The target is the bacterial CRISPR type III-B/RAMP module-associated protein Cmr5.

Target sequence: MISQNQKRAAYALEKVKAYLYSLKSEKDKKEFKSFVAGLPAMILQNGFGLTMAFLLSKQKDSEKTKQKVAFDQIKEWVVECSEITKNYFKDTNARSNDKDFLLHINKLDQIQYRTIQQEALNLLEWIKRYAAAFVIDEGD

Starting nanobody, numbered sequentially along the chain: QVQLQESGGGLVQAGGSLRLSCAASGSISSKDLMGWYRQAPGKQREFVAISFFDITLYAGSVKGRFTISRDNAKNTVYLQMNSLEPEDTAVYYCNVWIGDDSYWGQGTQVTVSA

Co-folded model of the target and the binder:
Amino acid sequence: MISQNQKRAAYALEKVKAYLYSLKSEKDKKEFKSFVAGLPAMILQNGFGLTMAFLLSKQKDSEKTKQKVAFDQIKEWVVECSEITKNYFKDTNARSNDKDFLLHINKLDQIQYRTIQQEALNLLEWIKRYAAAFVIDEGD
Amino acid sequence: QVQLQESGGGLVQAGGSLRLSCAASGSISSKDLMGWYRQAPGKQREFVAISFFDITLYAGSVKGRFTISRDNAKNTVYLQMNSLEPEDTAVYYCNVWIGDDSYWGQGTQVTVSA
């Protein structure tokens, strides 16, 4: 039986590989690695909801930003994939609407909020690990 | 570095209104996420309202009563608070994100009496 942590690892591997493969330049790959390495601290300092709003706020009409990629990966995981959190969203438009996702996070009770925050942090540990494995920085 | 200064807090009776202001020392673009948070004694700081681009989001407890707005020429964000309730009593904080960094003001006290 596959554990939830094994499912997080498989999801993160697939998504990190796919995104990095889509990038044209090594500079962009290094920027993604550095960016995701900092996301857990951002969540711990500012909270899950504010961090997700920040990531969404950086989307652009003409291009998919690294912030929007991270937003999409974390949102898809907690809304659609995680057996721990997906039921928080079952009767909502969060799956198809980013604004509704952010609004619904604000309605979670304290236990649910801490649970979804920890679930996002657990996923991000794998995203960081795979980004570090696939992207070699000059300071490595 | 950006400095934020909140103003407009005070004592008001239930059902009343207040308008909070937050002035930033540097230029704030419409793309930057700006918002209001509040903290009551002994409680965690909680989300009230945020604005970026044409998106606004409100906490369920304030939706329909509070309105966030901004004046980019003055680098100022506002929170219009109507139909105030005693449960709205808190220190209200302005927040702005520039790049990957978050900046907070020192807060302004709002007290709503029955």
């Amino acid at each position: 039986m596959i554990s939830q942590n094994q499912k997080r690892a498989a999801y993160a591997l697939e998504k990190v590989k796919a995104y990095l493969y889509s990038l044209k330049s090594e500079k962009d790959k290094k920027e993604f690695k550095s960016f995701v390495a900092g996301l857990p601290a951002m969540i711990l300092q500012n909270g899950f909801g504010l961090t997700m709003a920040f990531l969404l706020s950086k989307q652009k009409d003409s291009e998919k930003t690294k912030q929007k990629v991270a937003f999409d990966q974390i949102k898809e995981w907690v809304v659609e994939c995680s057996e721990i959190t997906k039921n928080y969203f079952k009767d909502t438009n969060a799956r198809s609407n980013d604004k509704d996702f952010l609004l619904h996070i604000n309605k979670l009770d304290q236990i649910q909020y801490r649970t979804i925050q920890q679930e996002a942090l657990n996923l991000l540990e794998w995203i960081k690990r795979y980004a570090a494995a696939f992207v070699i920085d000059e300071g490595d | 570095q950006v400095q934020l200064q909140e103003s407009g807090g005070g004592l008001v009776q239930a059902g009343g209104s207040l308008r909070l202001s937050c002035a930033a020392s540097g230029s704030i673009s419409s793309k930057d996420l700006m918002g209001w948070y509040r903290q009551a004694p002994g409680k965690q700081r909680e989300f009230v309202a945020i604005s970026f681009f044409d998106i606004t989001l409100y906490a369920g407890s304030v939706k329909g009563r509070f309105t966030i707005s901004r004046d980019n020429a003055k680098n100022t964000v506002y929170l219009q608070m109507n139909s105030l309730e005693p449960e709205d009593t808190a220190v209200y904080y302005c927040n702005v994100w520039i790049g990957d960094d978050s900046y907070w003001g020192q807060g302004t006290q709002v007290t709503v009496s029955a």

All structures and effects described here are computed predictions, and no binding was measured.

## Step 1: position 31

Grafting K to F at position 31 onto the template (the best design so far, here the starting nanobody) is predicted to loosen its grip on the target. The swap trades a flexible, positively charged CDR1 side chain for an aromatic ring. Neither design docks in a reliable orientation, so no contact can account for the loss.

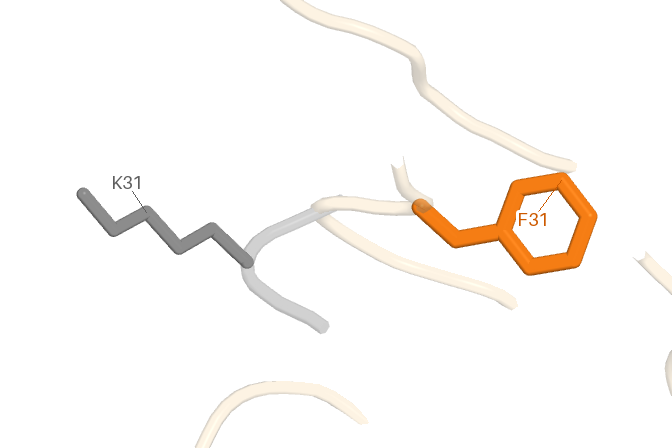
K to F at binder position 31, with the old binder overlaid on the new pose, the old side chain gray, the new one orange, and no target residue (blue in these close-ups) near enough to draw. These views use one predicted model apiece and draw its polar contacts as dashes; some don't hold up in repeat predictions, and the text doesn't count them.

## Step 2: positions 32, 100 and 102

Once D to Y at position 32, D to N at position 100 and S to D at position 102 are made, the binder is expected to hold the target more loosely than the template does. CDR1 exchanges an acid for a ring, while a negative charge moves two places along CDR3. Docking stays uncertain, and the three effects cannot be separated.

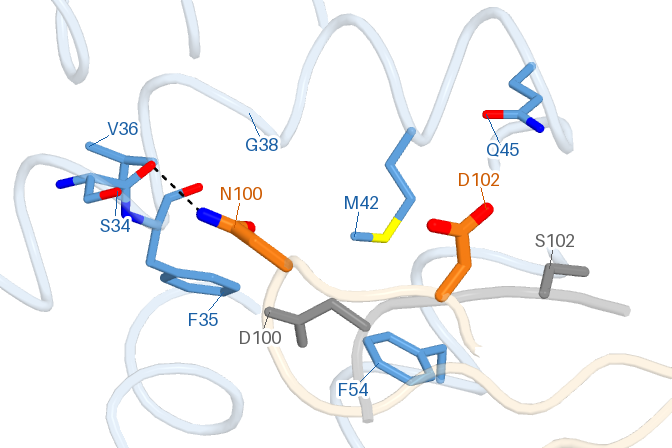
D to N at binder position 100 and S to D at position 102, with target F35, M42, Q45 and F54 among the residues drawn.

## Step 3: position 52

Relative to the template, F to Y at position 52 gives a poorer predicted binder. The added hydroxyl makes this CDR2 ring longer and more polar, but without a trustworthy pose for either design, its surroundings are unknown.

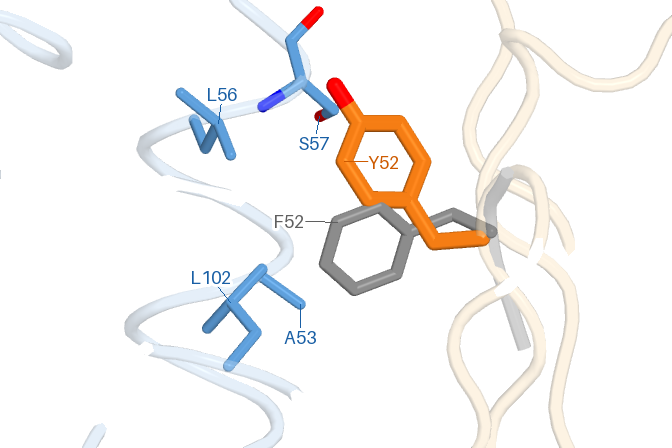
F to Y at binder position 52, with the old binder overlaid on the new pose, beside target A53, L56, S57 and L102.

## Step 4: positions 31, 57 and 97

When K to F at position 31, L to D at position 57 and W to R at position 97 are introduced, the modelled complex is weaker. Two hydrophobic side chains, in CDR2 and CDR3, become charged. That could remove useful nonpolar surface, although the pose is unresolved and the CDR1 swap is already unfavorable alone.

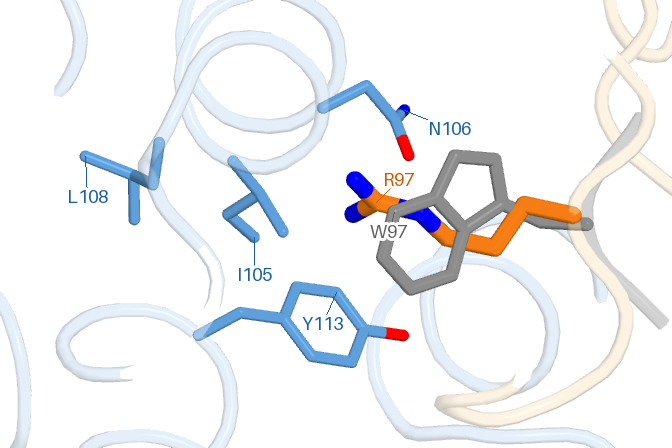
W to R at binder position 97, with the old binder overlaid on the new pose, beside target I105, N106, L108 and Y113.

## Step 5: position 100

With D to P at position 100, predicted binding comes out weaker than for the template. Proline removes a charge and restricts the CDR3 backbone. No dependable interface emerges to show which change matters.

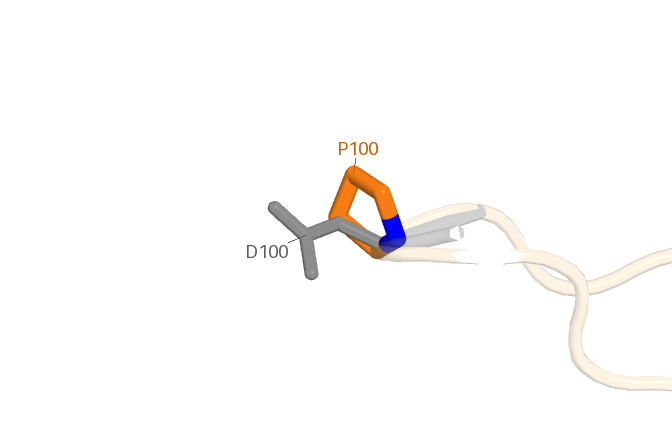
D to P at binder position 100, with the old binder overlaid on the new pose and no target residue within drawing range.

## Step 6: position 100

Grafting D to G at position 100 onto the template loosens its computed grip. Glycine frees the CDR3 backbone where proline stiffens it, yet both lose ground. The aspartate side chain may therefore be useful, though the binder's placement remains in doubt.

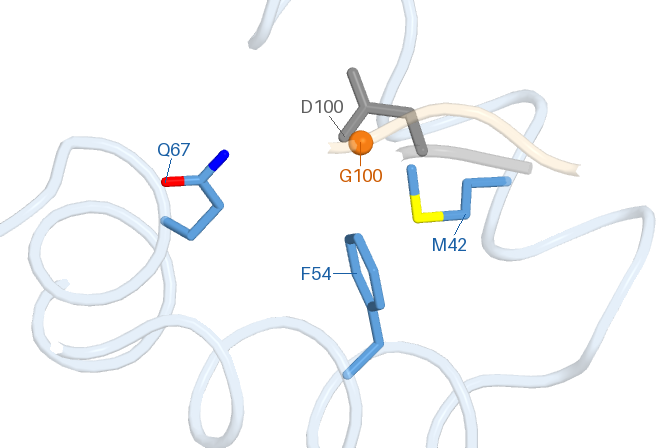
D to G at binder position 100, shown with target M42, F54 and Q67.

## Step 7: positions 58, 100 and 102

Once Y to G at position 58, D to Y at position 100 and S to V at position 102 are made, the binder is predicted to hold on less tightly than the template. CDR2 loses a ring and CDR3 becomes more hydrophobic. The binder finds no settled position, and no single swap can be blamed.

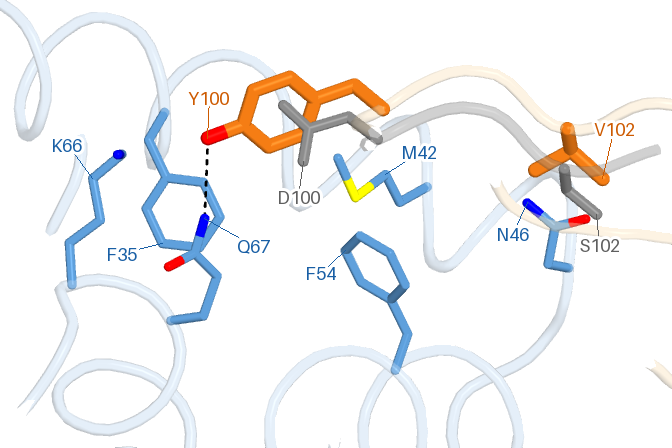
D to Y at binder position 100 and S to V at position 102, near target F35, M42, N46, F54, K66 and Q67.

## Step 8: position 100

Relative to the template, D to Y at position 100 alone makes the nanobody a poorer binder in the prediction. A large aromatic side chain thus joins proline and glycine as an unfavorable replacement for this CDR3 acid, again with no reliable contacts to interpret.

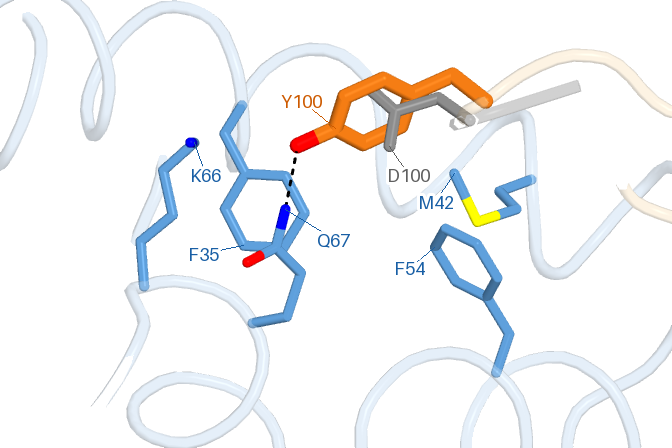
D to Y at binder position 100, shown with target F35, M42, F54, K66 and Q67.

## Step 9: position 97

When W to H at position 97 is introduced, the complex is predicted to be weaker. Histidine gives CDR3 a smaller, more polar ring. Reduced hydrophobic surface is a plausible cause, as in step 4, but the docking is too uncertain to confirm it.

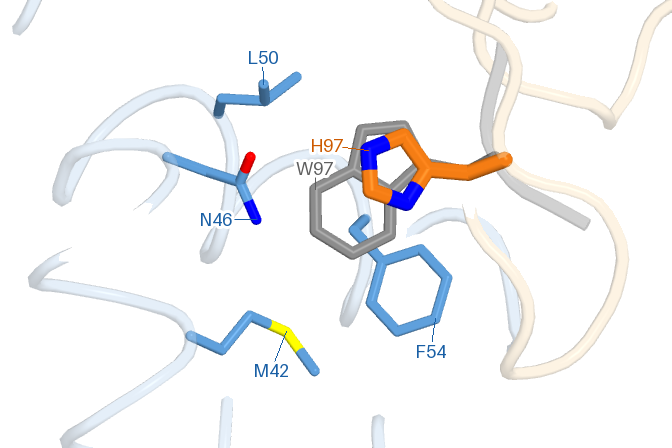
W to H at binder position 97, shown with target M42, N46, L50 and F54.

## Step 10: positions 57, 97 and 99

With L to Y at position 57, W to G at position 97 and G to D at position 99, computed binding falls below that of the template. CDR2 gains a ring, while CDR3 loses its tryptophan and gains an acid. The pose is still undefined, and the starting nanobody remains the template.

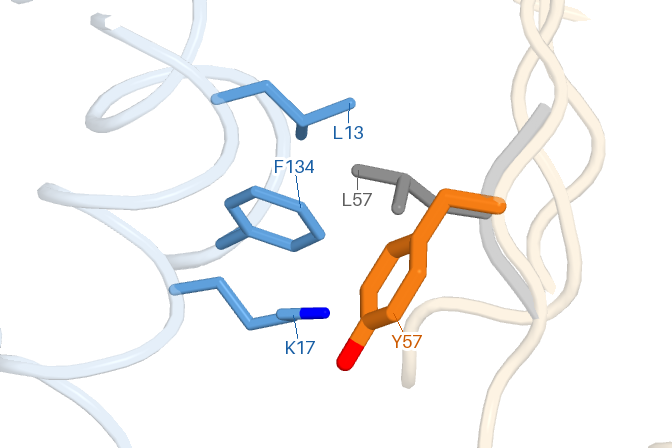
L to Y at binder position 57, with the old binder overlaid on the new pose, beside target L13, K17 and F134.

## Step 11: positions 50, 54 and 55

Grafting I to Y at position 50, D to E at position 54 and I to F at position 55 onto the template greatly improves its predicted grip. With these CDR2 swaps, a well-defined pose appears for the first time. Binder Y50 rests against target A53, and binder F55 lies against target K99 and L102, while binder E54 has no consistent partner.

The rings plausibly suit this helical surface, where a small alanine, a leucine and the hydrocarbon stem of a lysine offer nonpolar contact. No swap is tested alone, so the gain belongs to the set. All three are carried forward as the new template.

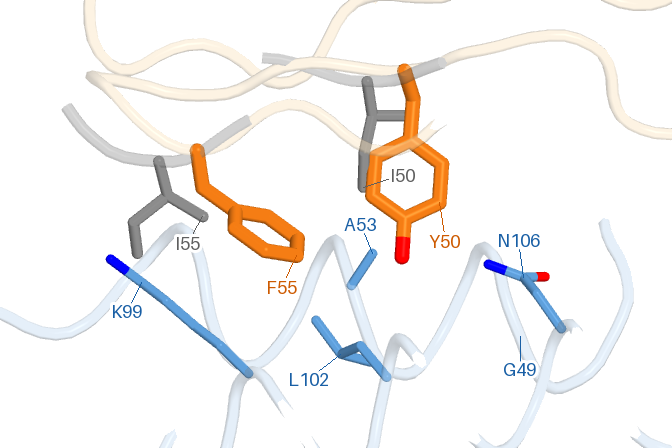
I to Y at binder position 50 and I to F at position 55, with target G49, A53, K99, L102 and N106.

## Step 12: position 100

Once D to E at position 100 is made, the binder is expected to grip more loosely than the template. In CDR3, binder D100 touches target F35 and F54 and hydrogen-bonds to target Q67. The longer glutamate keeps the F54 and Q67 interactions, loses F35 and forms a salt bridge with target K66. The added ion pair brings no net benefit, perhaps because the shorter acid fits the site better.

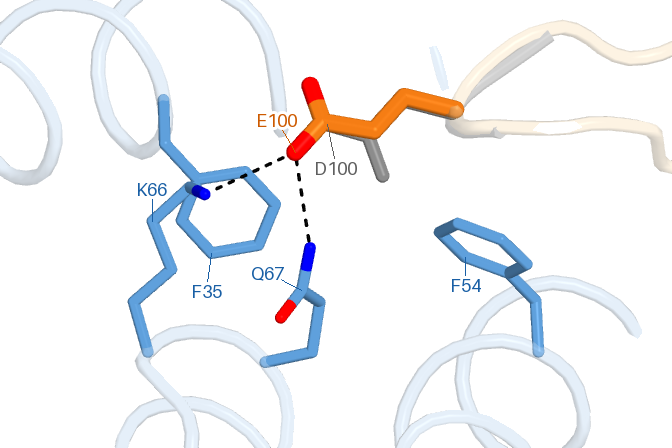
D to E at binder position 100, shown with target F35, F54, K66 and Q67.

## Step 13: position 50

Relative to the template, Y to K at position 50 yields a far poorer predicted binder. The CDR2 ring that contacts target A53 becomes a flexible, charged chain, and the defined pose is lost. This nonpolar spot probably favors a broad ring over a charge that is costly to bury.

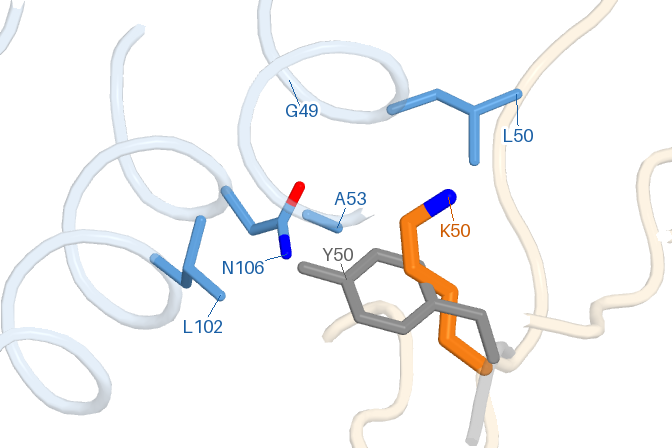
Y to K at binder position 50, with the variant overlaid on the earlier pose, beside target G49, L50, A53, L102 and N106.

## Step 14: position 100

When D to S at position 100 is introduced, the modelled complex is much weaker. The template's aspartate reaches target F35, F54 and Q67, whereas the serine variant cannot be placed reliably. Serine is shorter and neutral, and glutamate keeps the charge at a smaller cost, which suggests that both charge and length matter in this part of CDR3.

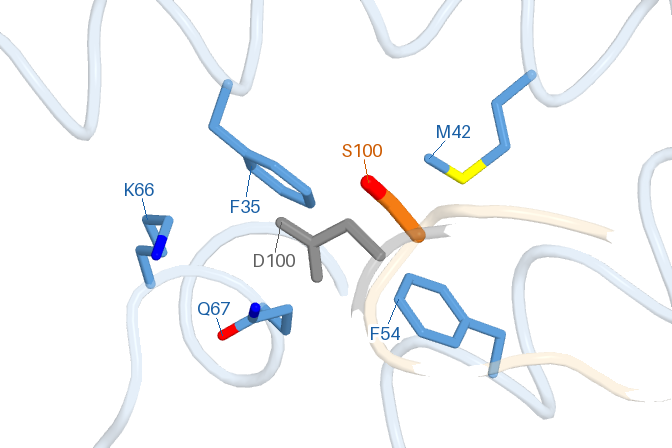
D to S at binder position 100, with the variant overlaid on the earlier pose, beside target F35, M42, F54, K66 and Q67.

## Step 15: positions 33, 50 and 102

With L to F at position 33, Y to E at position 50 and S to A at position 102, predicted binding comes out far weaker than for the template. Each swap alters a contact residue: L33 in CDR1 meets target L50, A53 and F54, Y50 in CDR2 meets target A53, and S102 in CDR3 hydrogen-bonds to target N46. The variant has no clear pose. A charge at binder position 50 may again be responsible, but the bulkier F33 and the missing hydroxyl could also contribute.

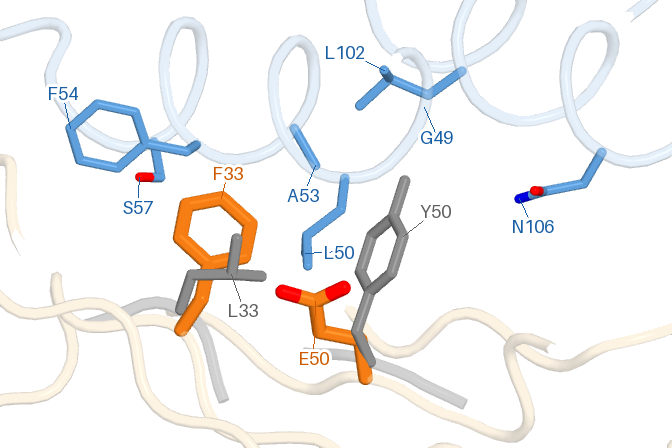
L to F at binder position 33 and Y to E at position 50, with the variant overlaid on the earlier pose, near target L50, A53, F54, S57 and L102.

## Step 16: position 52

Grafting F to S at position 52 onto the template improves its computed grip. The CDR2 phenylalanine contacts target L56, S57 and L102, whereas serine only grazes S57. Around it, binder F55 gains target A53, binder L33 exchanges target L50 for S57, and binder D100 loses target F35 and its hydrogen bond to Q67. Binder E54 also approaches the like-charged target D61.

The gain despite these losses suggests that a small side chain lets neighboring residues seat better, consistent with the setback from tyrosine in step 3. S52 joins the template.

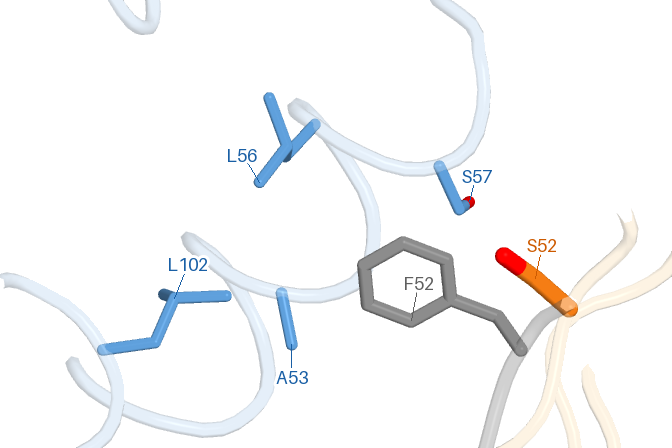
F to S at binder position 52, shown with target A53, L56, S57 and L102.

## Step 17: position 95

Once N to F at position 95 is made, the binder is predicted to grip more tightly than the template. At the base of CDR3, asparagine only brushes target L50, while phenylalanine sits firmly against it, a natural pairing of nonpolar side chains. Binder W97 also gains contact with target T51, and binder K31 forms a backbone hydrogen bond with target K58. Better coverage of the leucine is a likely source of the gain, and F95 is kept.

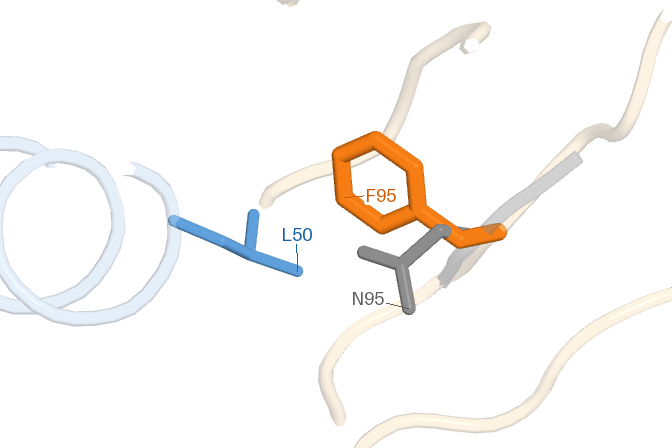
N to F at binder position 95, shown with target L50.

## Step 18: position 58

Relative to the template, Y to F at position 58 gives a roughly equivalent predicted binder. Either CDR2 ring makes only marginal contact with target L103, so the hydroxyl appears to matter little. The template keeps Y58.

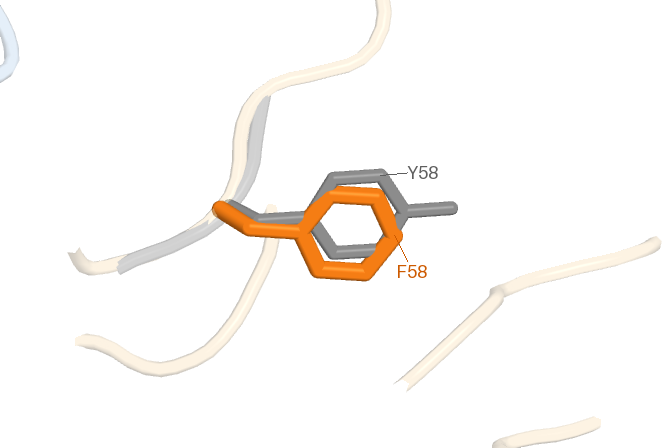
Y to F at binder position 58, with no target residue close enough to draw.

## Final design and target preferences

The best design is the template from step 17, carrying Y50, S52, E54, F55 and F95. It has a well-defined modelled interface and is predicted to bind far better than the starting nanobody.

Final sequence: QVQLQESGGGLVQAGGSLRLSCAASGSISSKDLMGWYRQAPGKQREFVAYSSFEFTLYAGSVKGRFTISRDNAKNTVYLQMNSLEPEDTAVYYCFVWIGDDSYWGQGTQVTVSA

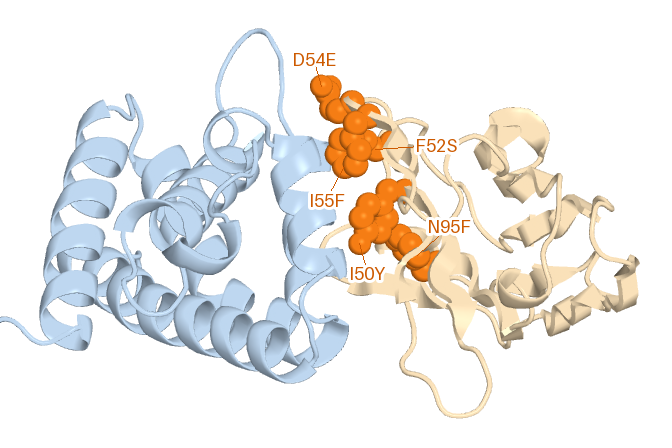
The final complex, with the target pale blue, the binder pale orange and side chains that differ from the start shown as orange spheres.

The predictions favor broad hydrophobic coverage of the target's helices. Target L50 is surrounded by binder Y50, F95, W97 and framework W104, with W97 also reaching target M42, N46, T51 and F54. Binder L33, Y50 and F55 cover target A53, while binder F55 and L57 meet target K99 and L102. Aromatic residues at binder positions 50, 55, 95 and 97, with leucines at 33 and 57, suit this surface, although the evidence for 33, 55 and 57 comes only from contacts and combined swaps.

Position 52 is favored small. Position 100 favors aspartate over every replacement tried, though its final contact, with target M42, does not explain why. Hydrogen bonds from binder S102 to target N46 and from binder K31 to target K58 complement the packing, and position 58 accepts tyrosine or phenylalanine.

The predictions argue against a charge at binder position 50, a bulky ring at 52 and, more tentatively, loss of the tryptophan at 97. Binder E54 lies near target D61, a possible repulsion that is not tested on its own.